# Reading a minibinder interface on a winged helix protein

An arginine stands out from one helix of the target, a long, positively charged side chain in a patch made largely of leucines and an alanine. The target is a winged helix DNA-binding domain-containing protein from Micrococcales, and the binder is a three-helix minibinder of 77 residues.

Target sequence: MASTDHAGAPGAGLDPVIHPLPRLRICALLDPVTEEEFGALRDLLGVSDSALSKQLAALSDAEYTGQRRAIRGGRSRVWVRLTPRGRRAFRAHVAALTELAAIHPSGSAQRTNKE

Starting binder sequence: SEKKMFEFLYRKFEEALEEYRKGEITRKELRRKIGKLLLSWGVILSDGVAQGELSEEQFKEAVRKFEYMYKVYKELQ

Structure prediction before any mutation:
């Protein structure tokens, strides 16, 4: 894999689709659940409809998320999920972040995860 | 907001414990669900720290809840 860049760059193994904070948060919220309603996800993240739609489009283009529409109580609702590919990519990305934190032993996020 | 995200994740943890207590999921399944929750919690917490978006009280509470969930996770091994 051209992933390859074992040039020693700090970004090795990081997923550029997931790394931006808005998309990292979306993945972190979706991974523990089967799916979540768009409106609930928007409210959890504290963003606008258009901002969430933009981030989900980027994740969907990578095949990391899927959406389905269902009618509940006479209203159309959109449900969002991580795909199996998205779940694997998210976990690989977090593993890569953890490896980078171990290389730079500052006292920040590393310490909160030791417990 | 981080507070809402932590509340969401903790509610899912509580729901998983209840499912286990009712016999709806196995010990192995409960451990797996808590592992996912711990991972996502760690991501949200690390982000909140890096962004300077957590009060001292919020940080202490988030760490305390993480420690509790991790203790339960270890006991299910």
């Amino acid at each position: 894999m051209a992933s390859t860049d074992h040039a020693g760059a700090p970004g090795a193994g990081l997923d550029p689709v997931i790394h931006p904070l808005p998309r990292l948060r979306i993945c972190a919220l979706l991974d523990p659940v089967t799916e979540e309603e768009f409106g609930a996800l928007r409210d959890l993240l504290g963003v606008s409809d258009s901002a969430l739609s933009k981030q989900l489009a980027a994740l969907s283009d990578a095949e990391y998320t899927g959406q389905r529409r269902a009618i509940r109580g006479g209203r159309s609702r959109v449900w969002v999920r991580l795909t199996p590919r998205g779940r694997r990519a998210f976990r690989a990305h977090v593993a890569a972040l953890t490896e980078l934190a171990a290389i730079h032993p500052s006292g920040s996020a590393q310490r909160t995860n030791k417990e | 907001s981080e507070k809402k995200m932590f509340e969401f994740l903790y509610r899912k943890f509580e729901e998983a414990l209840e499912e286990y207590r009712k016999g709806e999921i196995t010990r192995k399944e409960l451990r797996r669900k808590i592992g996912k929750l711990l991972l996502s919690w760690g991501v949200i917490l690390s982000d909140g720290v890096a962004q300077g978006e957590l009060s001292e009280e919020q940080f202490k509470e988030a760490v305390r809840k993480f420690e509790y969930m991790y203790k339960v996770y270890k006991e299910l091994q």

All structures and binding outcomes here are computed predictions, and none comes from an experiment.

That arginine is target R25, which starts with salt bridges to binder E2, D47 and E53. The binder's first helix lies along target L29, V33 and L44, while its second crosses target L21, L24, A28, P32, F90 and V94. Each mutant is made from the running best and compared with it, and edits always name binder residues.

## 1. F8->Y, R32->E, Q58->L

Binder F8, in the first helix, rests against target L29 and L44. R32 and Q58, in the binder's second and third helices, have no lasting contact with the target.

These edits are expected to help, and all three enter the running best. Y8 keeps both leucine contacts and also lies against target E36, forming a hydrogen bond to it. Adding a hydroxyl while preserving the ring is the likeliest explanation, although the other edits may contribute.

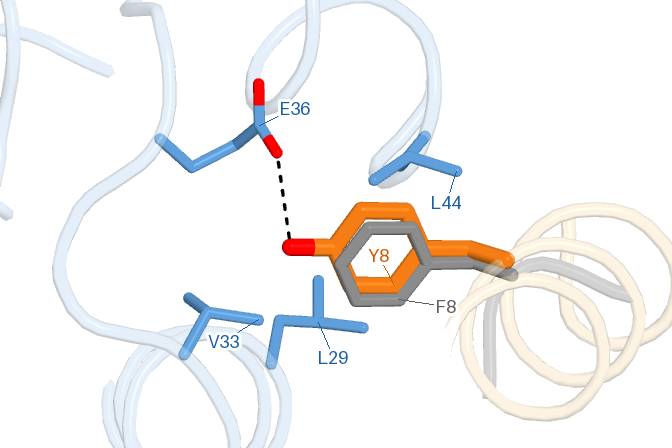
F8->Y beside target L29, V33, E36 and L44, with the old side chain in gray, the new one in orange and target residues in blue. The close-ups each come from a single predicted structure, whose polar contacts are dashed; only those that persist from model to model count as bonds in the text.

## 2. K4->M, Y8->R, L39->A

Binder K4 grazes target D43 and L44, Y8 spans target L29, E36 and L44, and L39 in the second helix meets target V94.

The combination is expected to hurt badly and is discarded. The mutant cannot be placed reliably on the target, so its contacts are unknown. Losing the aromatic ring and shortening the leucine may remove too much nonpolar surface.

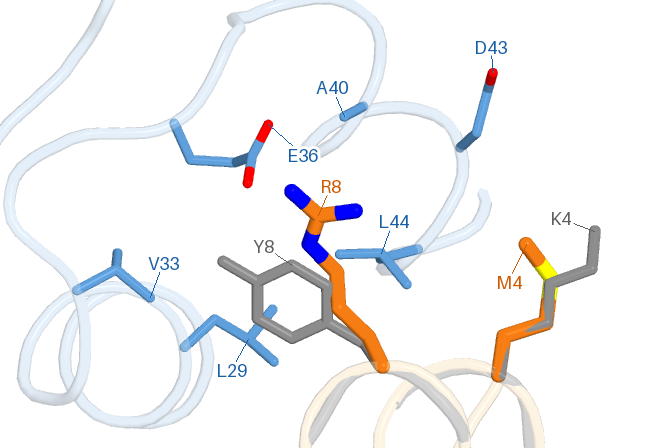
Y8->R and K4->M, overlaid on the earlier pose, near target L29, E36, D43 and L44.

## 3. K12->Y, L39->W

In the first helix, binder K12 touches target V33 and forms a salt bridge with target E36. Binder L39 leans on target V94.

This pair is expected to hurt greatly, leaving the running best unchanged. No dependable binding arrangement emerges. Tyrosine cannot supply the lysine's charge, and tryptophan may be too bulky beside target V94, but either edit could be responsible.

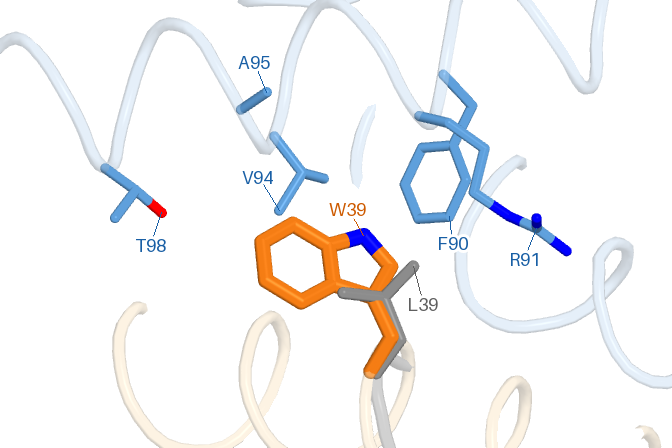
L39->W, overlaid on the earlier pose, among target F90, R91 and V94.

## 4. L9->K, K12->F, S40->D

Binder L9 brushes target A28 and P32, while K12 reaches target V33 and E36. Binder S40, in the second helix, nestles against target A28 and P32 and hydrogen-bonds to the A28 backbone.

Together the edits are expected to hurt severely, and none is kept. The binder's position becomes uncertain. Plausibly, the new charges at positions 9 and 40 are costly to bury against alanine and proline, and the lost lysine at 12 may add to the cost.

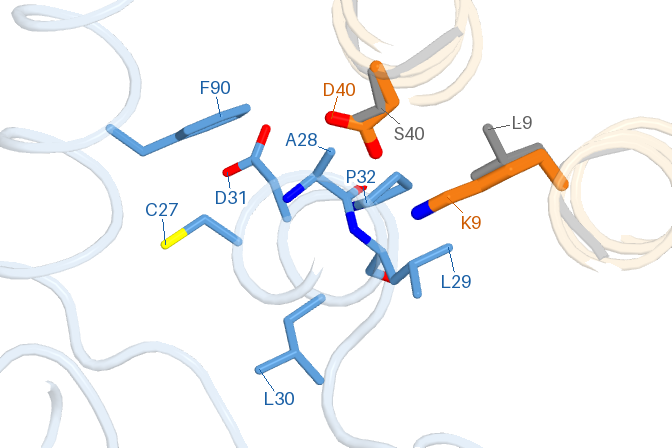
S40->D and L9->K, overlaid on the earlier pose, near target A28, L29, D31 and P32.

## 5. Y8->W, K36->Q, S40->T

Binder Y8 hydrogen-bonds to target E36, and S40 to the backbone of target A28. Binder K36, in the second helix, touches target P32 and R91, close to the positive charges of target R87 and R91.

The mutant is expected to hurt a great deal and is set aside. W8 contacts target L29, V33 and L44 but loses E36. Q36 avoids the charge repulsion yet retains only target P32. T40 preserves the serine's contacts, while binder M5 loses target R25 and binder I44 loses target A28. The larger side chains may disturb the fit of both helices.

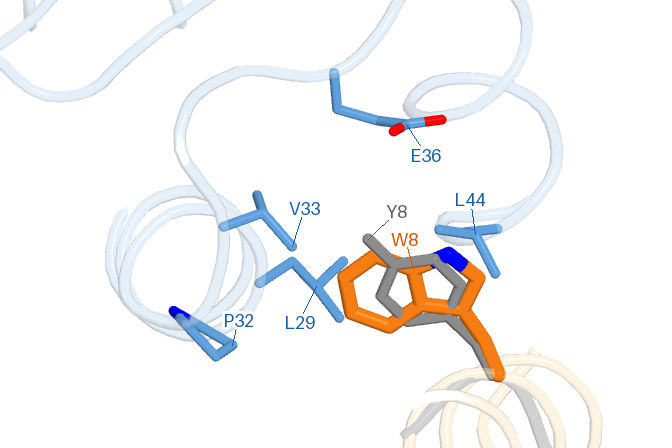
Y8->W near target L29, V33, E36 and L44, with the old binder overlaid on the new pose.

## 6. L9->E, V43->I

Binder L9 has only glancing contact with target A28 and P32. Binder V43, in the second helix, sits among target L24, A28, F90 and V94.

These edits are expected to hurt sharply and are dropped. There is no trustworthy pose to inspect. Isoleucine adds just one carbon, which could still overfill a snug site, but a glutamate in the nonpolar surroundings of position 9 is an equally reasonable cause.

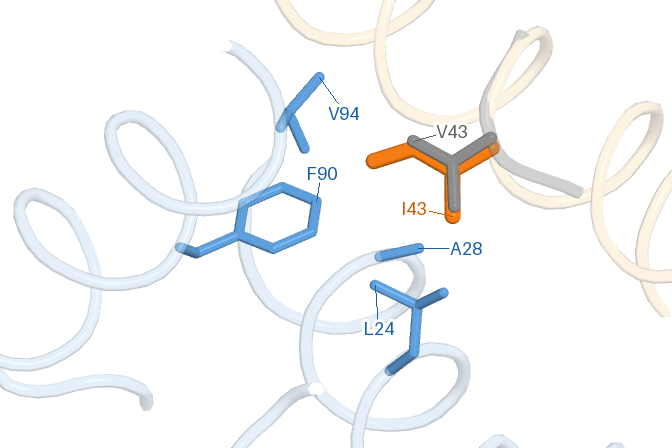
V43->I, overlaid on the earlier pose, among target L24, A28, F90 and V94.

## 7. S1->L, M5->Y, K36->I

S1, at the binder's tip, skims target L44 and L45. Binder M5, in the first helix, lies across target R25, L29 and L44, and K36 meets target P32 and R91.

The set is expected to hurt heavily, so the running best stands. The prediction does not settle on a reliable complex, and no contacts are available to explain why. A rigid ring may fit less easily than flexible methionine, though its effect is not isolated.

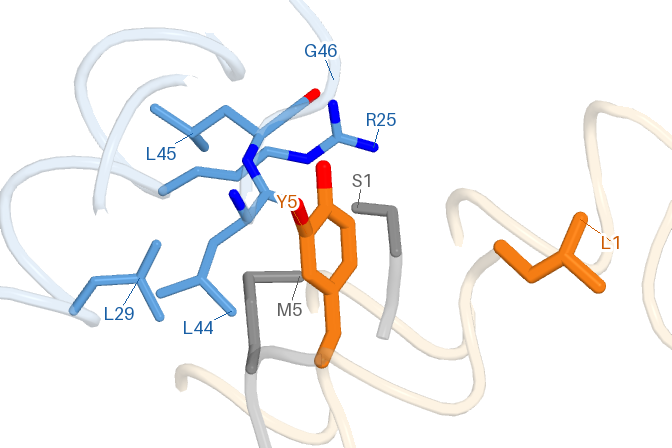
M5->Y and S1->L beside target R25, L29, L44 and L45.

## 8. Y8->R, D47->T

Binder Y8 contacts target L29, E36 and L44. Binder D47, in the second helix, touches target L21 and pairs its charge with target R25.

This mutant is expected to hurt and is not adopted. R8 forms a salt bridge with target E36 and keeps L44, but gives up L29. T47 stays against target L21 and hydrogen-bonds to R25. Binder Q51 also gains a hydrogen bond to that arginine, while V43 loses target V94. One reading is that the new salt bridge cannot replace the ring's contact with target L29.

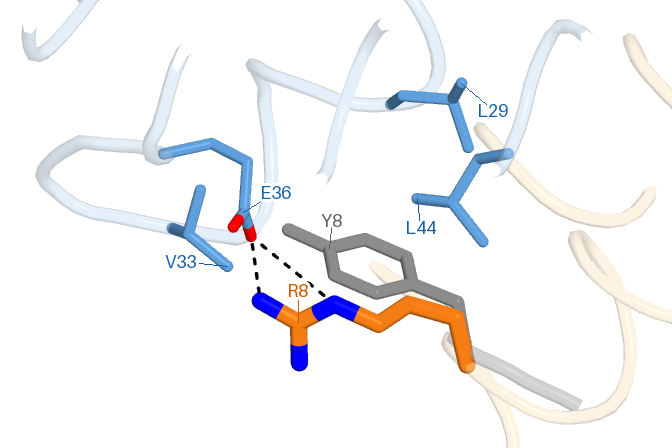
Y8->R beside target L29, V33, E36 and L44.

## 9. K4->E, E53->R

Binder K4 lightly contacts target D43 and L44. Binder E53, in the loop after the second helix, forms a salt bridge with target R25.

Reversing both charges is expected to hurt badly, and neither edit is retained. E4 makes the same faint contacts, whereas R53 now puts a positive charge near target R25. Turning attraction into repulsion probably matters most, although E4 also brings an acid near target D43.

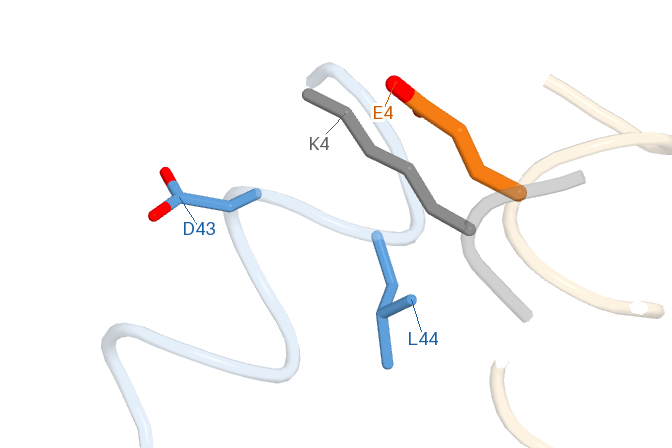
K4->E beside target D43 and L44.

## 10. S40->K, V43->I, E53->R

Binder S40 fits against target A28 and P32, V43 occupies the nonpolar patch around target L24 and F90, and E53 pairs with target R25.

The trio is expected to hurt severely and goes no further. Its placement is unreliable. Lysine probably needs more room than position 40 offers, and each of the other edits has already appeared in a mutant that fares poorly.

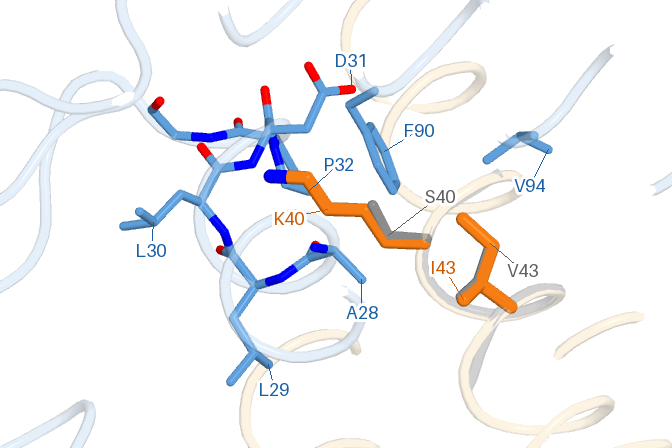
V43->I and S40->K, overlaid on the earlier pose, near target A28, P32, F90 and V94.

## 11. K12->R, S40->G, Q51->R

Binder K12 pairs with target E36, and S40 bonds to the backbone of target A28. Binder Q51, late in the second helix, just reaches target L21.

These edits are expected to hurt greatly, and the running best stays. The model is unsure where the mutant sits. Glycine removes the serine hydroxyl and tends to destabilize helices, so smallness alone may not suffice at position 40. Binder R51 could also repel target R25.

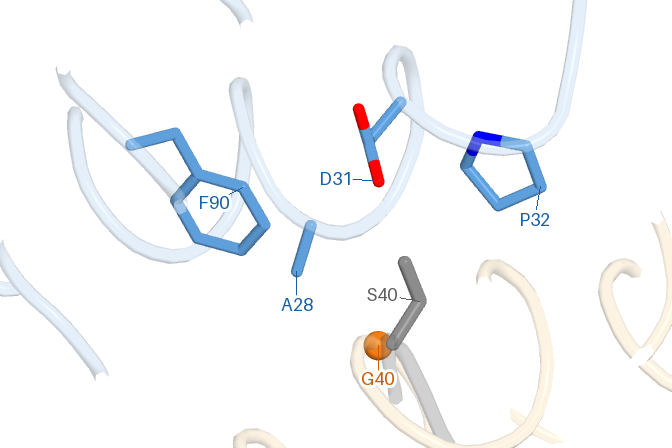
S40->G near target A28, D31, P32 and F90.

## 12. L37->F, S40->Y, D47->F

Along the binder's second helix, L37 touches target P32, S40 meets target A28 and P32, and D47 contacts target L21 and R25.

Making all three aromatic is expected to hurt a great deal, and the mutant is rejected. No convincing pose results. The rings may hold the helix away from the target, and phenylalanine at 47 offers no polar group to target R25.

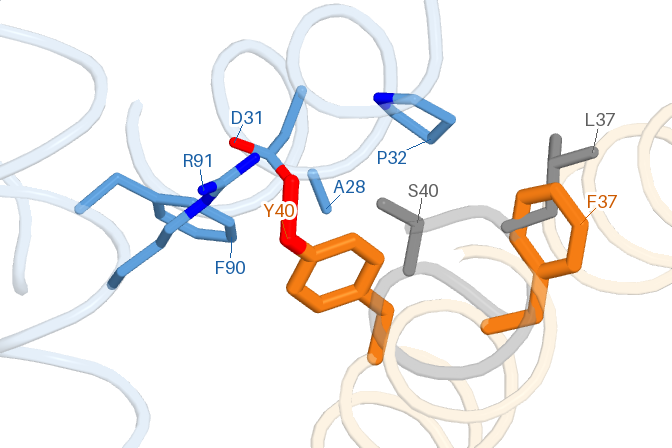
S40->Y and L37->F near target A28, P32, F90 and R91.

## 13. S46->N, D47->T

Binder S46, in the second helix, has no persistent target contact. Its neighbor D47 rests on target L21 and forms a salt bridge with target R25.

The pair is expected to help, and both edits join the running best. N46 still has no steady partner on the target, while T47 keeps target L21 and hydrogen-bonds to R25. Binder E2 now lies against target R25 and Y8 bonds to the backbone of target L29, although I44 loses target A28.

Threonine may suit a spot between leucine and arginine because it carries both a methyl and a hydroxyl. Its presence here points to Y8->R as the liability in mutant 8, but a contribution from S46->N cannot be excluded.

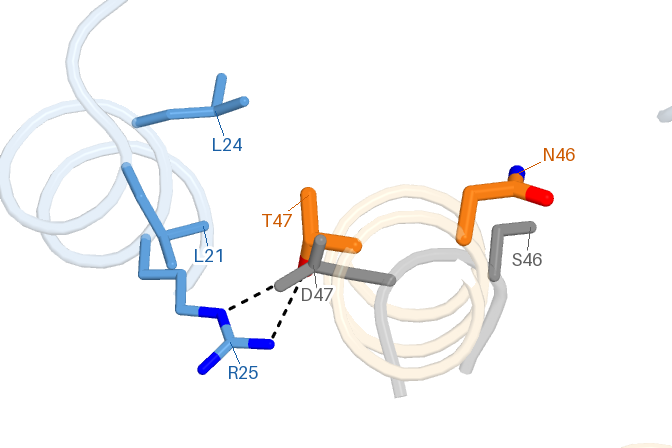
D47->T and S46->N with target L21, L24 and R25.

## 14. S1->T, Y8->N

Binder S1 brushes target L44, L45 and G46. Binder Y8 lies against target L29, E36 and L44, hydrogen-bonding to E36 and the L29 backbone.

This change is expected to hurt sharply and is not carried forward. T1 remains peripheral, but N8 retains only target L44 and makes neither hydrogen bond. Asparagine is probably too short to span the site that tyrosine fills.

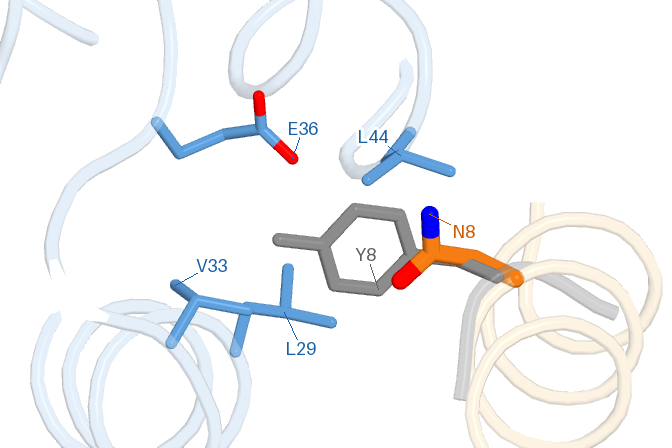
Y8->N beside target L29, V33, E36 and L44.

## 15. M5->F, Y73->H

Binder M5 contacts target R25, L29 and L44. Y73, in the binder's third helix, has no regular contact with the target.

The edits are expected to make little difference, so the running best is retained. F5 keeps the methionine's partners and adds target L45. The binder shifts, bringing L39 against target F90, but target R25 loses its close packing with binder E2 and I44 and its hydrogen bond to T47. The gains and losses appear to cancel.

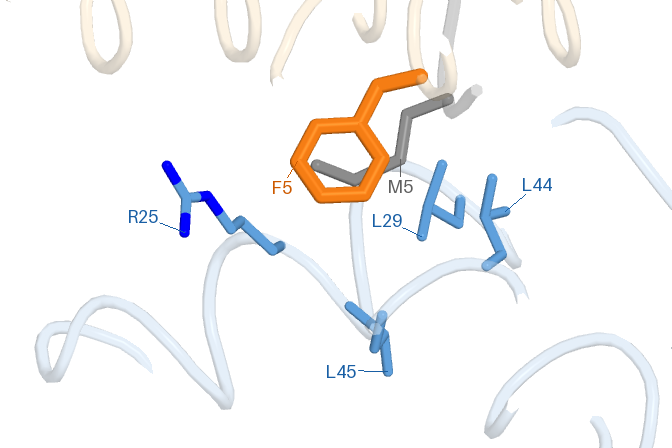
M5->F among target R25, L29, L44 and L45.

## 16. M5->Y, T47->Y, Q51->V

Binder M5 lies over target R25, L29 and L44. Binder T47 and Q51 both touch target L21, and T47 hydrogen-bonds to target R25.

The combination is expected to hurt and is left behind. Y5 adds target L45, Y47 keeps target L21 without the hydrogen bond to R25, and V51 loses steady contact. Binder E2 and I44 also stop packing against that arginine. New contacts from binder K4 and L39 apparently do not offset the losses around target L21 and R25.

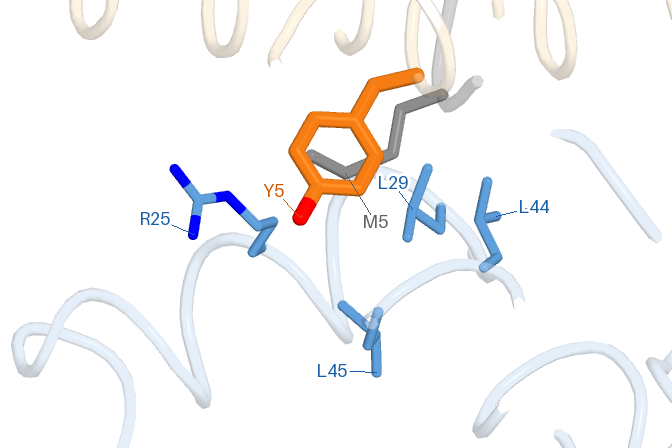
M5->Y among target R25, L29, L44 and L45.

## 17. L9->W, I44->W

Binder L9 grazes target A28 and P32, and I44, in the second helix, presses against target R25.

The two tryptophans are expected to hurt heavily, and neither is kept. W9 still makes only faint contact. W44 touches target R25 and L45 and makes a backbone hydrogen bond with R25. However, binder E2 and M5 lose their packing against target R25, and Y8 loses its bond to the target L29 backbone. The added bulk may unseat the first helix.

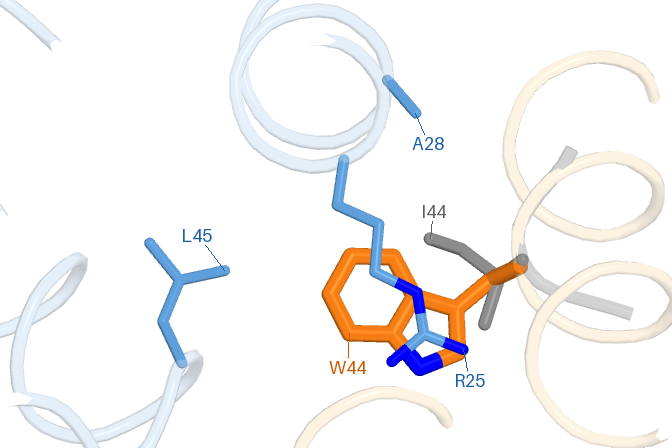
I44->W beside target R25, A28 and L45.

## 18. Y8->F, K12->W, I44->Q

Binder Y8 hydrogen-bonds to target E36 and the L29 backbone, K12 contacts target V33 and E36, and I44 rests on target R25.

This mutant is expected to hurt badly and does not replace the running best. In a shifted pose, F8 touches only target L44 and W12 only target P32. Q44 hydrogen-bonds with target R25, but binder E2 and M5 no longer nestle against it. Removing both of the binder's partners for target E36 probably loosens the first helix.

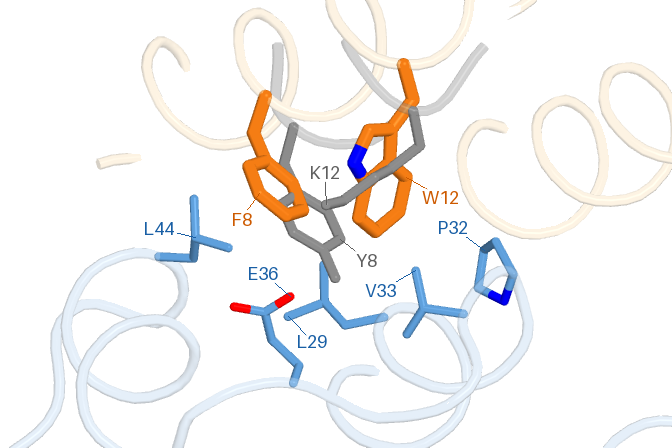
Y8->F and K12->W near target L29, P32, V33, E36 and L44.

## The final design and what the target wants

The overall best is mutant 13, which carries F8->Y, R32->E, S46->N, D47->T and Q58->L. It is predicted to be a far better binder than the starting design, and its interface is modelled with confidence.

Final binder sequence: SEKKMFEYLYRKFEEALEEYRKGEITRKELREKIGKLLLSWGVILNTGVAQGELSEELFKEAVRKFEYMYKVYKELQ

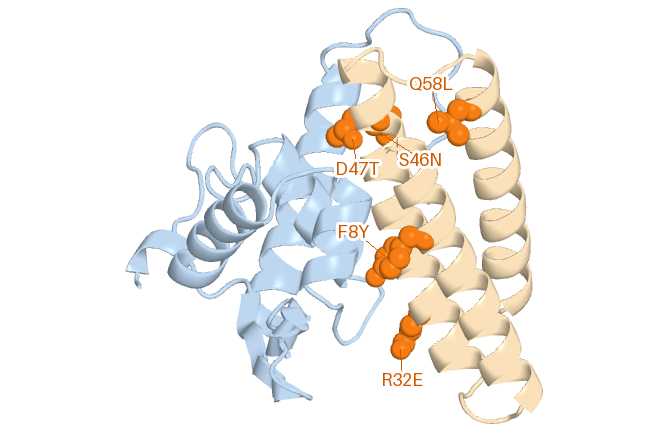
The final complex, with the target in pale blue, the binder in pale orange and side chains that differ from the start as orange spheres.

Because every mutant combines edits, the preferences of single positions are inferences. On the binder's first helix, the predictions favor tyrosine at 8, with its ring against target L29 and L44 and its hydroxyl available for hydrogen bonds. Lysine at 12 supports it by pairing with target E36. Position 5 suits a nonpolar side chain, with methionine and phenylalanine faring similarly.

On the second helix, they favor a small hydrogen-bonding serine at 40 against target A28 and P32, surrounded by moderately sized aliphatic residues at 37, 39, 43 and 44. Around target R25, the favored arrangement has acids at binder positions 2 and 53 and a threonine at 47 that also meets target L21.

The predictions argue against charge or extra bulk at binder positions 9 and 40, glycine at 40, large rings along the second helix's contact face, positive charge beside target R25, and edits that leave target E36 without a partner.